Side-chain substitutions in a nanobody designed against a response regulatory domain

The target is a response regulatory domain-containing protein from Bacteroidota.

Target sequence: MSNKDILVIDDSNTNLVLLESLFKSNGYRVSSSTNGREGLESVSKNIPDLIYLDLKMPEVDGFDFIKELRKNKDYKDIPVVILSAISDRETIIRSIELGVVEYLTKPLDIEKIIQLTKNILSR

Starting nanobody, numbered sequentially rather than by an antibody scheme: QVQLQESGGGLVQAGGSLRLSCAAAGRTSSIYAVGWFRQAPGKEREFVGTMFLIIDVPYYADSVKGRFIISRDNAKNTVYLQMNSLKPEDTAVYYCAALGRTRYSGGGFNYWGQGTQVTVSS

Predicted structure:
């Protein structure tokens, strides 16, 4: 049983249910948020060990979330993995420049997500 | 506390190939991605390609896709850029860069090599 906390931010209830079930069944504690503002609130209540972040969200998009996260010294080093339907090179490069540790495209590959999560959290 | 050293640049005829190396030293386990960039005289530095190191997934600029291949040798802490079917417009100084975990202030690639010249003659 892992003592690691994962935060999932995605505006799709279907994705949140899938990812919560996936991470819980693999022994992680999971919190979820439906938008960037809720995500920032969740981080302030409990600093996660890893964030999975959708880029395309209403109001506060994923890039705005990352920028706000990085302003706080207590949160600036939290690893962020992007899960996005967007696959163009400019968006991927911009994500790397903001310090994300991986970019995964939808549809979700559950085996790859678990492999990546174990690797990041073992570092 | 990561140091990067490019090598393998030189002069090559159009249609030819070169392989650049980016050797990493220091705290290499803190590196999440390695990127290749290039800058021709009088032009802005442009992205060539990158590799996320956890699952070894490469991404390339459209101008080099299908011609350039990024690979790595974990035993040597080295990332390679294999450049095939070279064109005169590929002439530039090529830089490798790394994204480290603890350098998020300002974002982006926070370690850079010195650059290596690639010249493609027509």
């Amino acid at each position: 049983m892992s003592n690691k906390d994962i935060l999932v931010i995605d505006d799709s209830n279907t994705n949140l249910v899938l990812l919560e079930s996936l991470f819980k069944s693999n022994g992680y504690r999971v919190s979820s948020s439906t938008n960037g503002r809720e995500g920032l609130e969740s981080v302030s209540k409990n600093i996660p060990d890893l964030i999975y972040l959708d880029l395309k969200m209403p109001e506060v998009d994923g890039f705005d979330f990352i920028k706000e996260l990085r302003k706080n010294k207590d949160y600036k080093d939290i690893p962020v993995v992007i899960l996005s339907a967007i696959s163009d090179r400019e968006t991927i490069i911009r994500s790397i420049e903001l310090g994300v540790v991986e970019y995964l495209t939808k549809p979700l590959d559950i085996e790859k997500i678990i492999q990546l999560t174990k690797n990041i959290l073992s570092r | 506390q990561v140091q990067l050293q490019e090598s393998g640049g030189g002069l090559v005829q159009a249609g030819g190939s070169l392989r650049l190396s980016c050797a990493a030293a220091g705290r290499t386990s803190s590196i999440y991605a390695v990127g290749w960039f290039r800058q021709a005289p009088g032009k802005e530095r442009e992205f060539v390609g990158t590799m996320f190191l956890i699952i070894d997934v490469p991404y390339y600029a459209d101008s080099v896709k299908g011609r350039f291949i990024i690979s790595r040798d974990n035993a040597k802490n080295t990332v390679y850029l294999q450049m095939n079917s070279l064109k005169p417009e590929d002439t530039a100084v090529y830089y490798c860069a790394a994204l480290g975990r603890t350098r998020y202030s300002g974002g982006g690639f926070n370690y850079w090599g010195q650059g290596t010249q690639v010249t493609v003659s027509s």

All structures and effects described here are predictions from a model, and none has been tested by experiment.

The first design makes the substitution Ile55Thr in the binder's CDR2 loop. No contacts can be assigned to Ile55, because the starting nanobody has no reliable placement on the target. Judged against that start, Ile55Thr confers greatly improved predicted binding. The binder now takes a defined position, with Thr55 lying against target Glu102 and hydrogen bonding to it. Threonine keeps the branched shape of isoleucine but offers a hydroxyl, probably a better neighbor for a carboxylate than hydrocarbon alone. This design becomes the baseline, on which further substitutions are made.

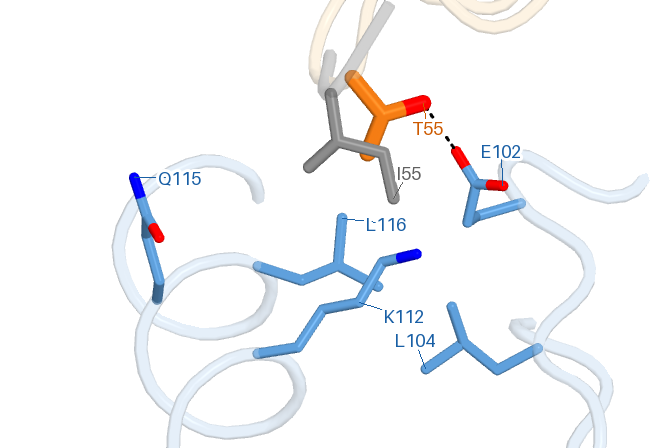
Ile55Thr is shown near target Glu102, Leu104 and Leu116, with the old side chain gray, the new one orange and target residues blue. Only one of the repeated predictions is pictured each time, with dashes for its possible hydrogen bonds; only those that persist from model to model count as bonds in the text.

The second design combines Gly108Asn and Phe109Leu in CDR3. Gly108 shares a backbone hydrogen bond with target Leu98, and Phe109 rests on target Ile96. If the pair is introduced, the predicted verdict for binding is severe impairment. The binder can no longer be placed with confidence. Either the loss of glycine's flexibility or the loss of the ring could be responsible, and neither substitution is kept.

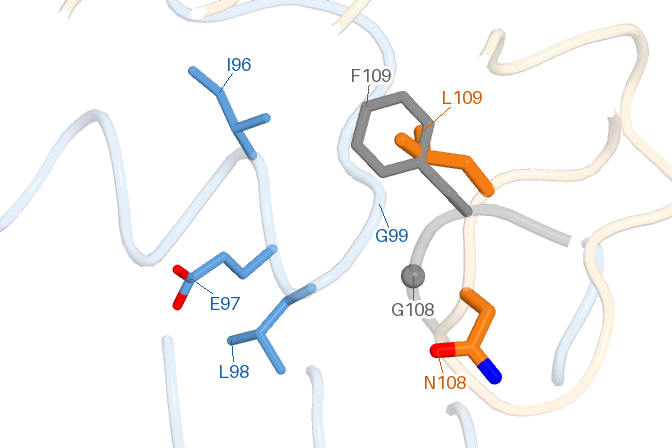
Gly108Asn and Phe109Leu are shown with target Ile96, Glu97, Leu98 and Gly99.

Phe52Ile replaces a CDR2 ring that contacts target Ile96, Val100, Val101 and Glu102. When modeled, it appears to impair binding greatly. No dependable complex emerges. Isoleucine is also hydrophobic, but it is shorter and branched, and presumably cannot span this largely nonpolar patch as a flat ring does. Phe52 stays.

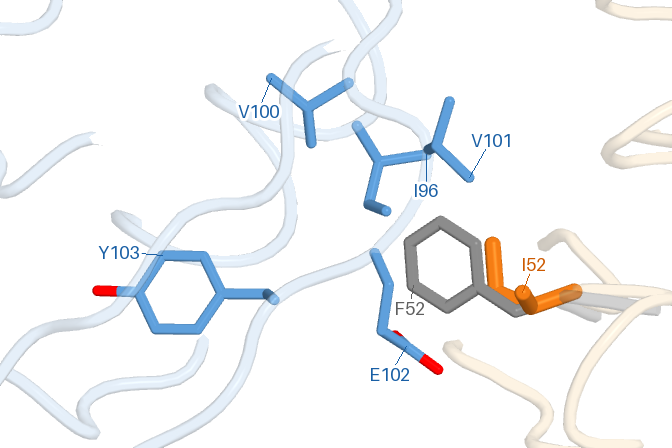
Phe52Ile is shown with target Ile96, Val100, Val101, Glu102 and Tyr103.

Ser29Gly alters a CDR1 residue whose backbone hydrogen bonds to target Arg123. With this substitution, the binder is expected to bind about as tightly as the baseline. Gly29 makes the same bond, and binder Arg103 gains a contact with target Arg70. The serine side chain seems dispensable, as fits an interaction made by the main chain. The baseline is unchanged.

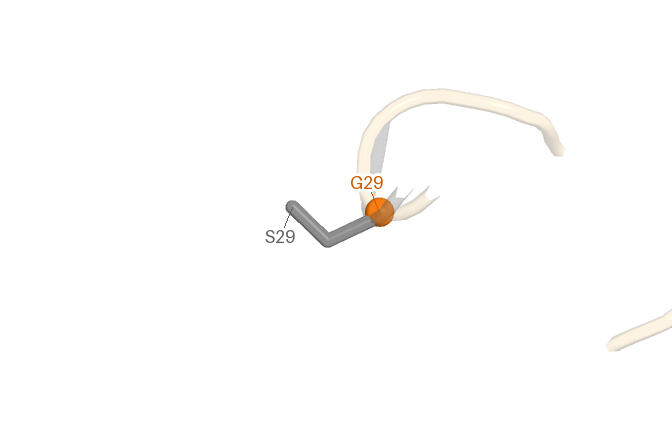
Ser29Gly is shown, with no target residue near enough to be drawn.

The next design pairs Ile31Val in CDR1 with Gly106Leu in CDR3. The backbone of Ile31 bonds to target Arg123, while Gly106 only grazes target Arg70. The predicted binding verdict for the pair is much worsened. The binder's position becomes uncertain. Leucine may crowd or stiffen the glycine-rich part of CDR3, although a contribution from valine cannot be excluded. Both are dropped.

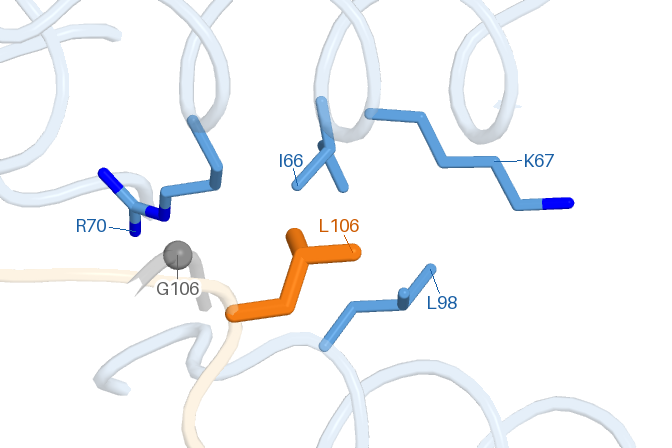
Gly106Leu is shown with target Ile66, Lys67, Arg70 and Leu98.

Tyr32Lys changes a CDR1 ring that lies against target Val101 and Arg123. Relative to the baseline, it confers sharply diminished predicted binding. The model finds no convincing arrangement of the two proteins. Lysine likely offers the valine too little nonpolar surface while bringing a positive charge near the arginine, and the baseline keeps tyrosine.

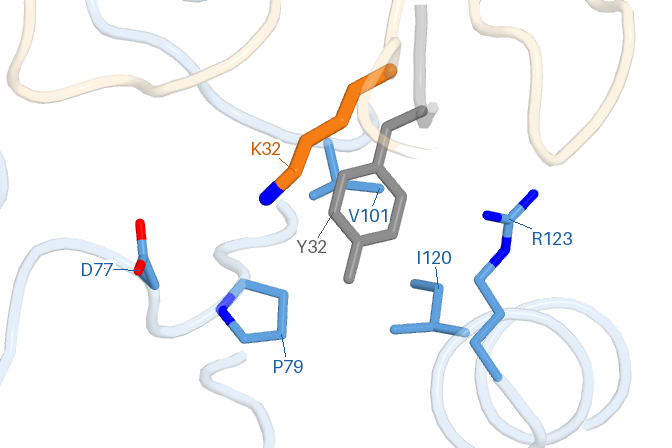
Tyr32Lys is shown with target Asp77, Pro79, Val101, Ile120 and Arg123.

Phe109Val exchanges the CDR3 ring that rests on target Ile96. If it is introduced, the computed verdict is a large impairment of binding. The complex is again poorly defined, and the substitution is discarded. Valine is probably too short to reach the isoleucine or to support the loop as phenylalanine does.

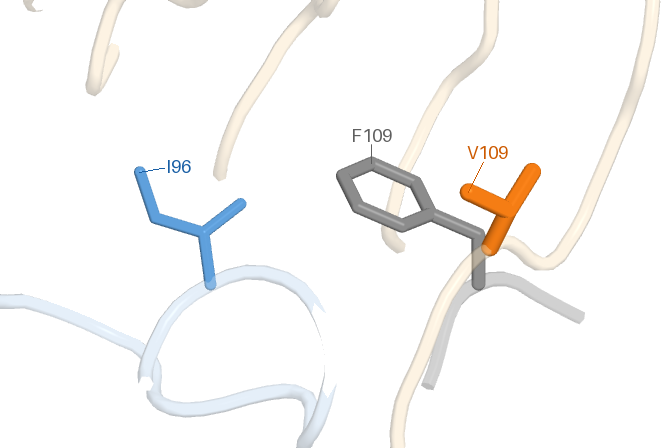
Phe109Val is shown with target Ile96.

Ser29Phe returns to the CDR1 position that bonds through its backbone to target Arg123. As modeled, it appears to impair binding. The bond survives, but binder Tyr59 loses contact with target Ile96, and binder Leu99 with target Val101. The ring gains no packing of its own, and its bulk may shift the binder away from these hydrophobic residues. Ser29 is retained.

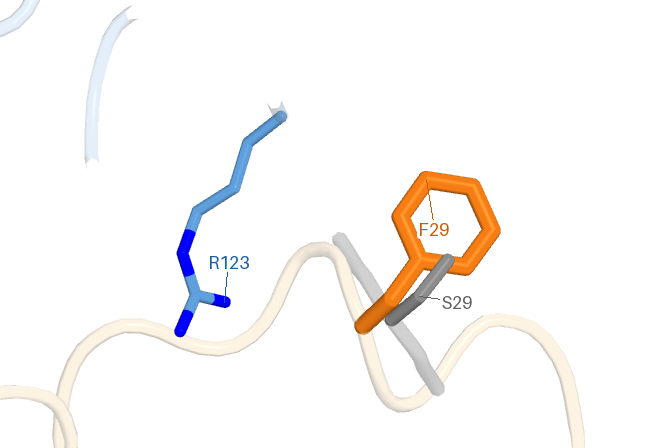
Ser29Phe is shown with target Arg123.

Gly107Ala adds a methyl group to a CDR3 residue in marginal contact with target Arg70 and Leu98. With it, the binder is expected to bind far less tightly. Ala107 sits against target Arg70, a contact that does not explain so large a loss. The loop may need a backbone conformation readily available only to glycine, which remains in the baseline.

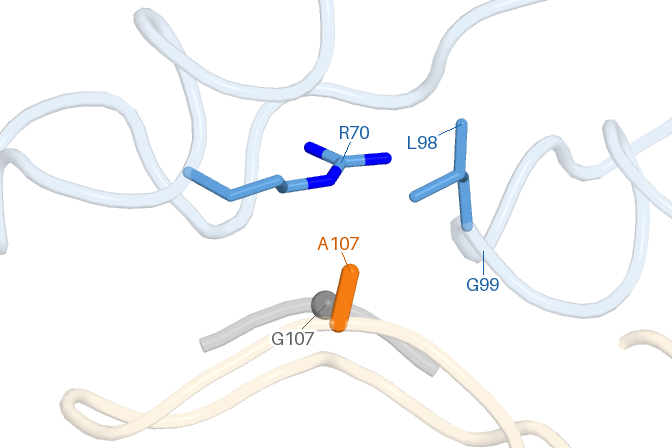
Gly107Ala is shown with target Arg70, Leu98 and Gly99.

Leu99Ile and Gly106Ala come together in CDR3. Binder Leu99 covers target Gly99 and Val101, and Gly106 brushes target Arg70. For this pair, the predicted verdict is worsened binding. Ile99 keeps target Gly99 but loses Val101, Ala106 lightly touches target Arg70 and Lys76, and binder Tyr32 gains target Ile120. Moving the branch of residue 99 toward the backbone may shorten its reach, but the two effects cannot be separated. Neither is carried forward.

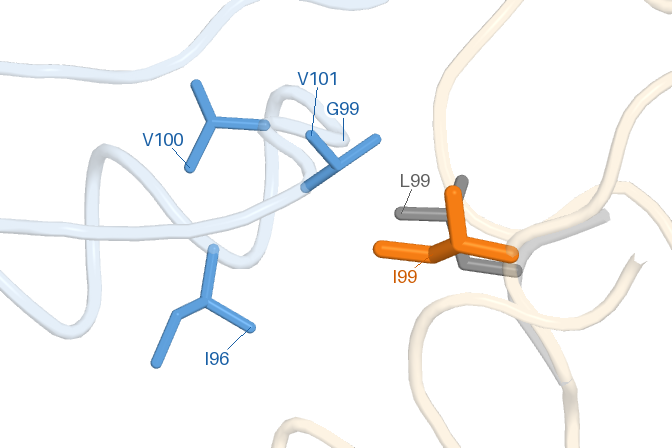
Leu99Ile is shown with target Ile96, Gly99, Val100 and Val101.

Leu99Asn puts an amide of similar size in place of the leucine covering target Gly99 and Val101. Judged against the baseline, it confers diminished predicted binding. Asn99 turns instead to target Ile96, touching it and hydrogen bonding to its backbone. Binder Phe47 gains contact with target Arg89, and binder Arg101 bonds to the backbone of target Asp77. However, binder Ile31 loses its bond to target Arg123, and binder Ile54 and Tyr59 part from target Ile120 and Ile96, respectively. The new polar bonds apparently do not repay the lost nonpolar packing. Leu99 stays.

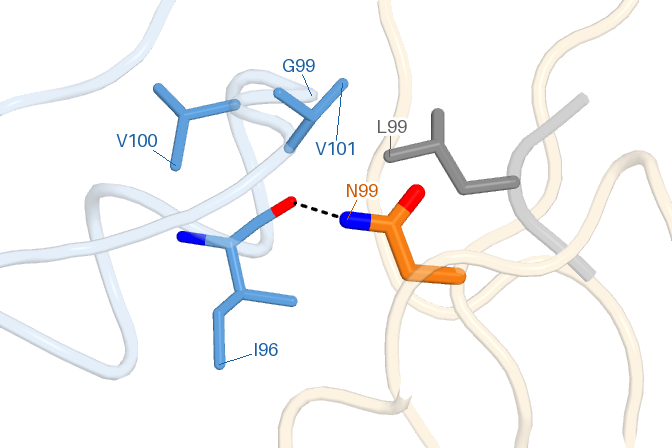
Leu99Asn is shown with target Ile96, Gly99, Val100 and Val101.

Phe109Leu is now made alone, at the binder residue resting on target Ile96. If it is introduced, the predicted verdict is severe impairment, and no reliable complex is found. It is therefore sufficient to account for the second design's result, leaving the effect of Gly108Asn unknown. Since neither leucine nor valine serves, the position probably needs the breadth of the ring, which is kept.

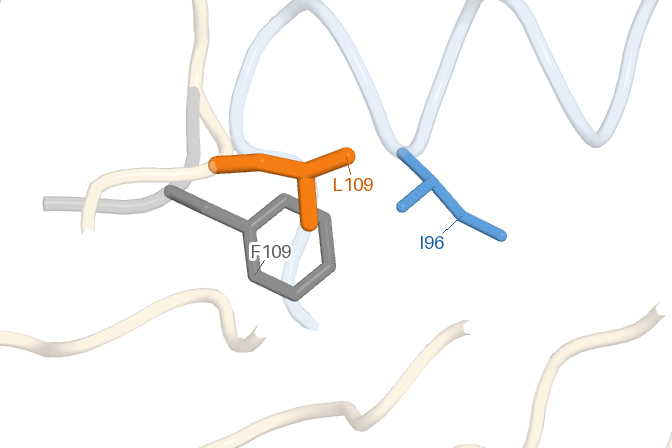
Phe109Leu is shown with target Ile96.

Tyr32Trp enlarges the CDR1 ring that meets target Val101 and Arg123. In the model, it appears to impair binding. Trp32 keeps both partners and adds target Ile120, so the contacts do not explain the result. The larger indole may fit this site less comfortably than a single ring, and it is not adopted.

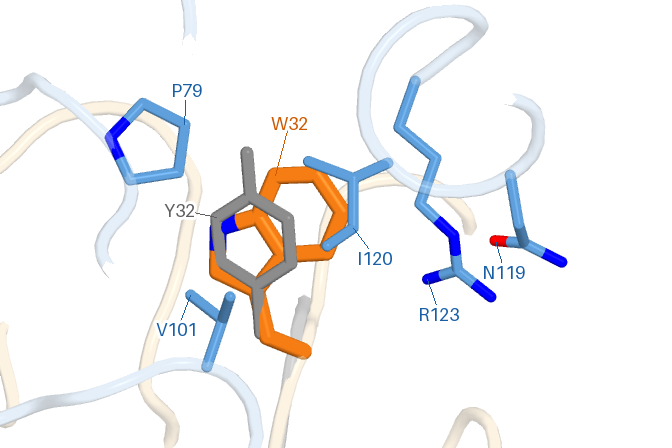
Tyr32Trp is shown with target Pro79, Val101, Asn119, Ile120 and Arg123.

Another design joins Phe52Ile with Arg101Leu. Phe52 spans target Ile96, Val100, Val101 and Glu102, and Arg101 in CDR3 hydrogen bonds to the backbone of target Arg123. With both substitutions, the binder is expected to bind far less tightly. Its placement is unresolved, as with Phe52Ile alone, so little can be learned about Arg101Leu except that it brings no rescue. The baseline stands.

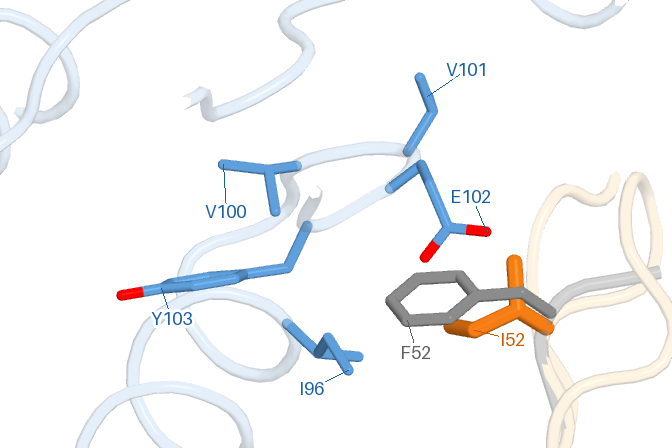
Phe52Ile is shown among target Ile96, Val100, Val101, Glu102 and Tyr103.

Tyr104Ser removes a CDR3 ring that has no consistent contact with the target. The predicted binding verdict for this substitution is improved. Ser104 makes only a glancing contact with target Lys76, too little to explain the gain. A small polar residue may let the loop settle more easily than a bulky ring with no target partner. This design becomes the baseline, carrying Ile55Thr and Tyr104Ser.

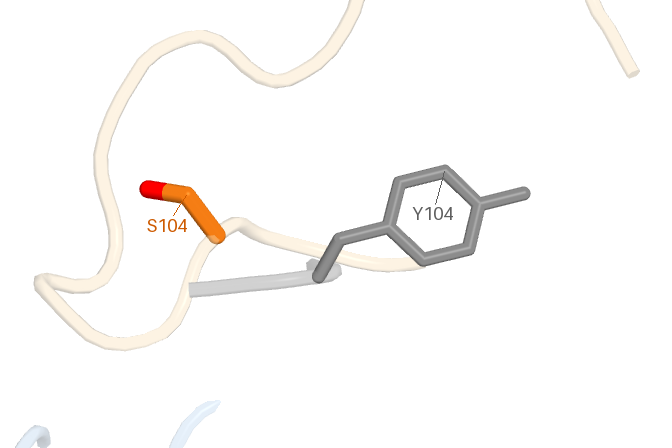
Tyr104Ser is shown, with no target residue near enough to be drawn.

Ile54Val and Arg101Ser shorten two binder side chains. Ile54 in CDR2 contacts target Leu116, Asn119, Ile120 and Arg123, and Arg101 bonds to the backbone of that same arginine. Against the new baseline, the pair confers diminished predicted binding. Val54 reaches only target Leu116 and Asn119. Ser101 loses the hydrogen bond and just grazes target Asp77, against which binder Arg103 no longer packs. Lost reach at either position could be the cause, and both substitutions are set aside.

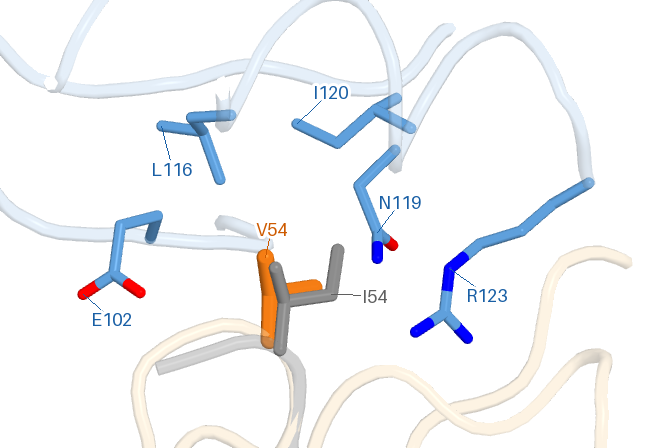
Ile54Val is shown with target Glu102, Leu116, Asn119, Ile120 and Arg123.

Gly106Asp and Gly107Val give side chains to adjacent CDR3 glycines. Both glycines skim target Arg70, and Gly107 also skims target Lys76, Leu98 and Gly99. If the pair is introduced, the computed verdict is a large impairment of binding. Asp106 finds no steady partner despite the basic target residues in this region, and Val107 scarcely meets target Glu97. Binder Phe52 trades target Val100 for Tyr103, binder Tyr59 leaves target Ile96, and the backbones of binder Tyr60 and Gly108 gain bonds to target Arg89 and Glu97, respectively. The changes suggest that a reshaped loop displaces the binder, consistent with the earlier sensitivity of Gly107. Both glycines stay.

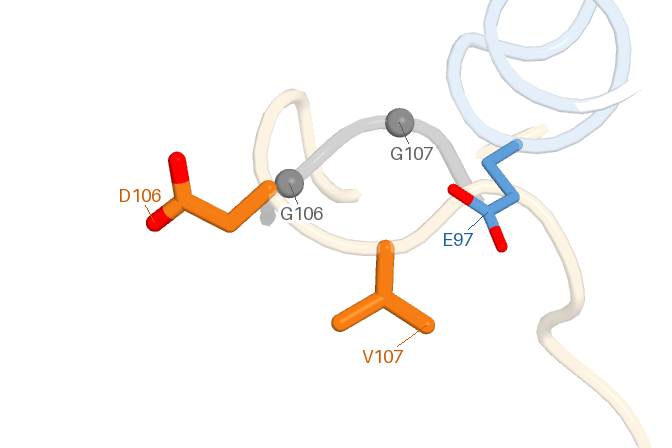
Gly106Asp and Gly107Val are shown with target Glu97, the old binder being laid onto the new pose.

Tyr32Phe and Ala33Ser alter neighboring CDR1 residues. In the current baseline, Tyr32 contacts target Val101, Ile120 and Arg123, while Ala33 has no persistent target contact. Modeled together, they appear to enhance binding. Phe32 keeps the same partners and Ser33 gains none, so the contacts leave the gain unexplained. Removing the hydroxyl may suit a largely nonpolar site, or serine may steady the loop, but neither can be credited alone. Both are carried forward.

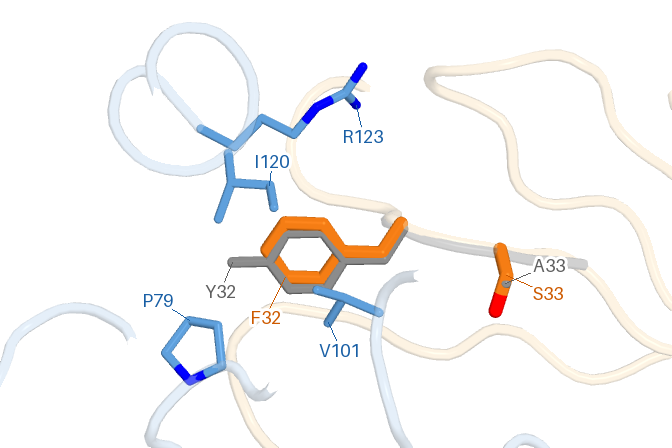
Tyr32Phe and Ala33Ser are shown with target Pro79, Val101, Ile120 and Arg123.

The best design overall carries Tyr32Phe, Ala33Ser, Ile55Thr and Tyr104Ser. It is predicted to bind far better than the starting nanobody, with a confidently modeled interface.

Final sequence: QVQLQESGGGLVQAGGSLRLSCAAAGRTSSIFSVGWFRQAPGKEREFVGTMFLITDVPYYADSVKGRFIISRDNAKNTVYLQMNSLKPEDTAVYYCAALGRTRSSGGGFNYWGQGTQVTVSS

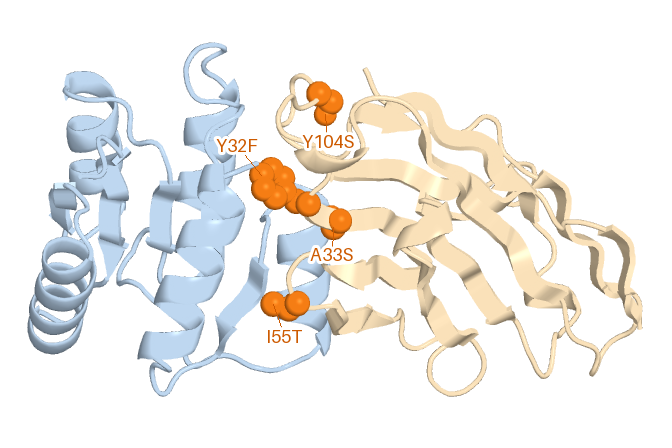
The whole final complex is shown with the target pale blue, the binder pale orange and the side chains that differ from the start as orange spheres.

The predictions favor a binder that covers the target's hydrophobic surface around Ile96, Val101 and Ile120 with closely fitted side chains. On the binder, this means phenylalanine at 52 and 109, a single aromatic ring at 32, leucine at 99 and probably isoleucine at 54, with Phe47, Thr50 and Tyr59 also gathered around target Ile96.

Polar contacts border this surface. The best supported is the hydroxyl of binder Thr55 meeting target Glu102. Binder Arg101 and the backbones of Ser29 and Ile31 hold target Arg123. Binder Arg103 bonds to target Lys76, Asp77 and Gly99, and binder Asp62 forms a salt bridge with target Arg89, although no design varies these two binder residues.

Elsewhere on the binder, the predictions favor small residues at 29 and 104, glycine at 107 and, less certainly, glycine at 106. They disfavor aliphatic replacements for the rings at 52 and 109, lysine or tryptophan at 32, isoleucine at 55, and trading the nonpolar packing of residue 99 for a hydrogen bond.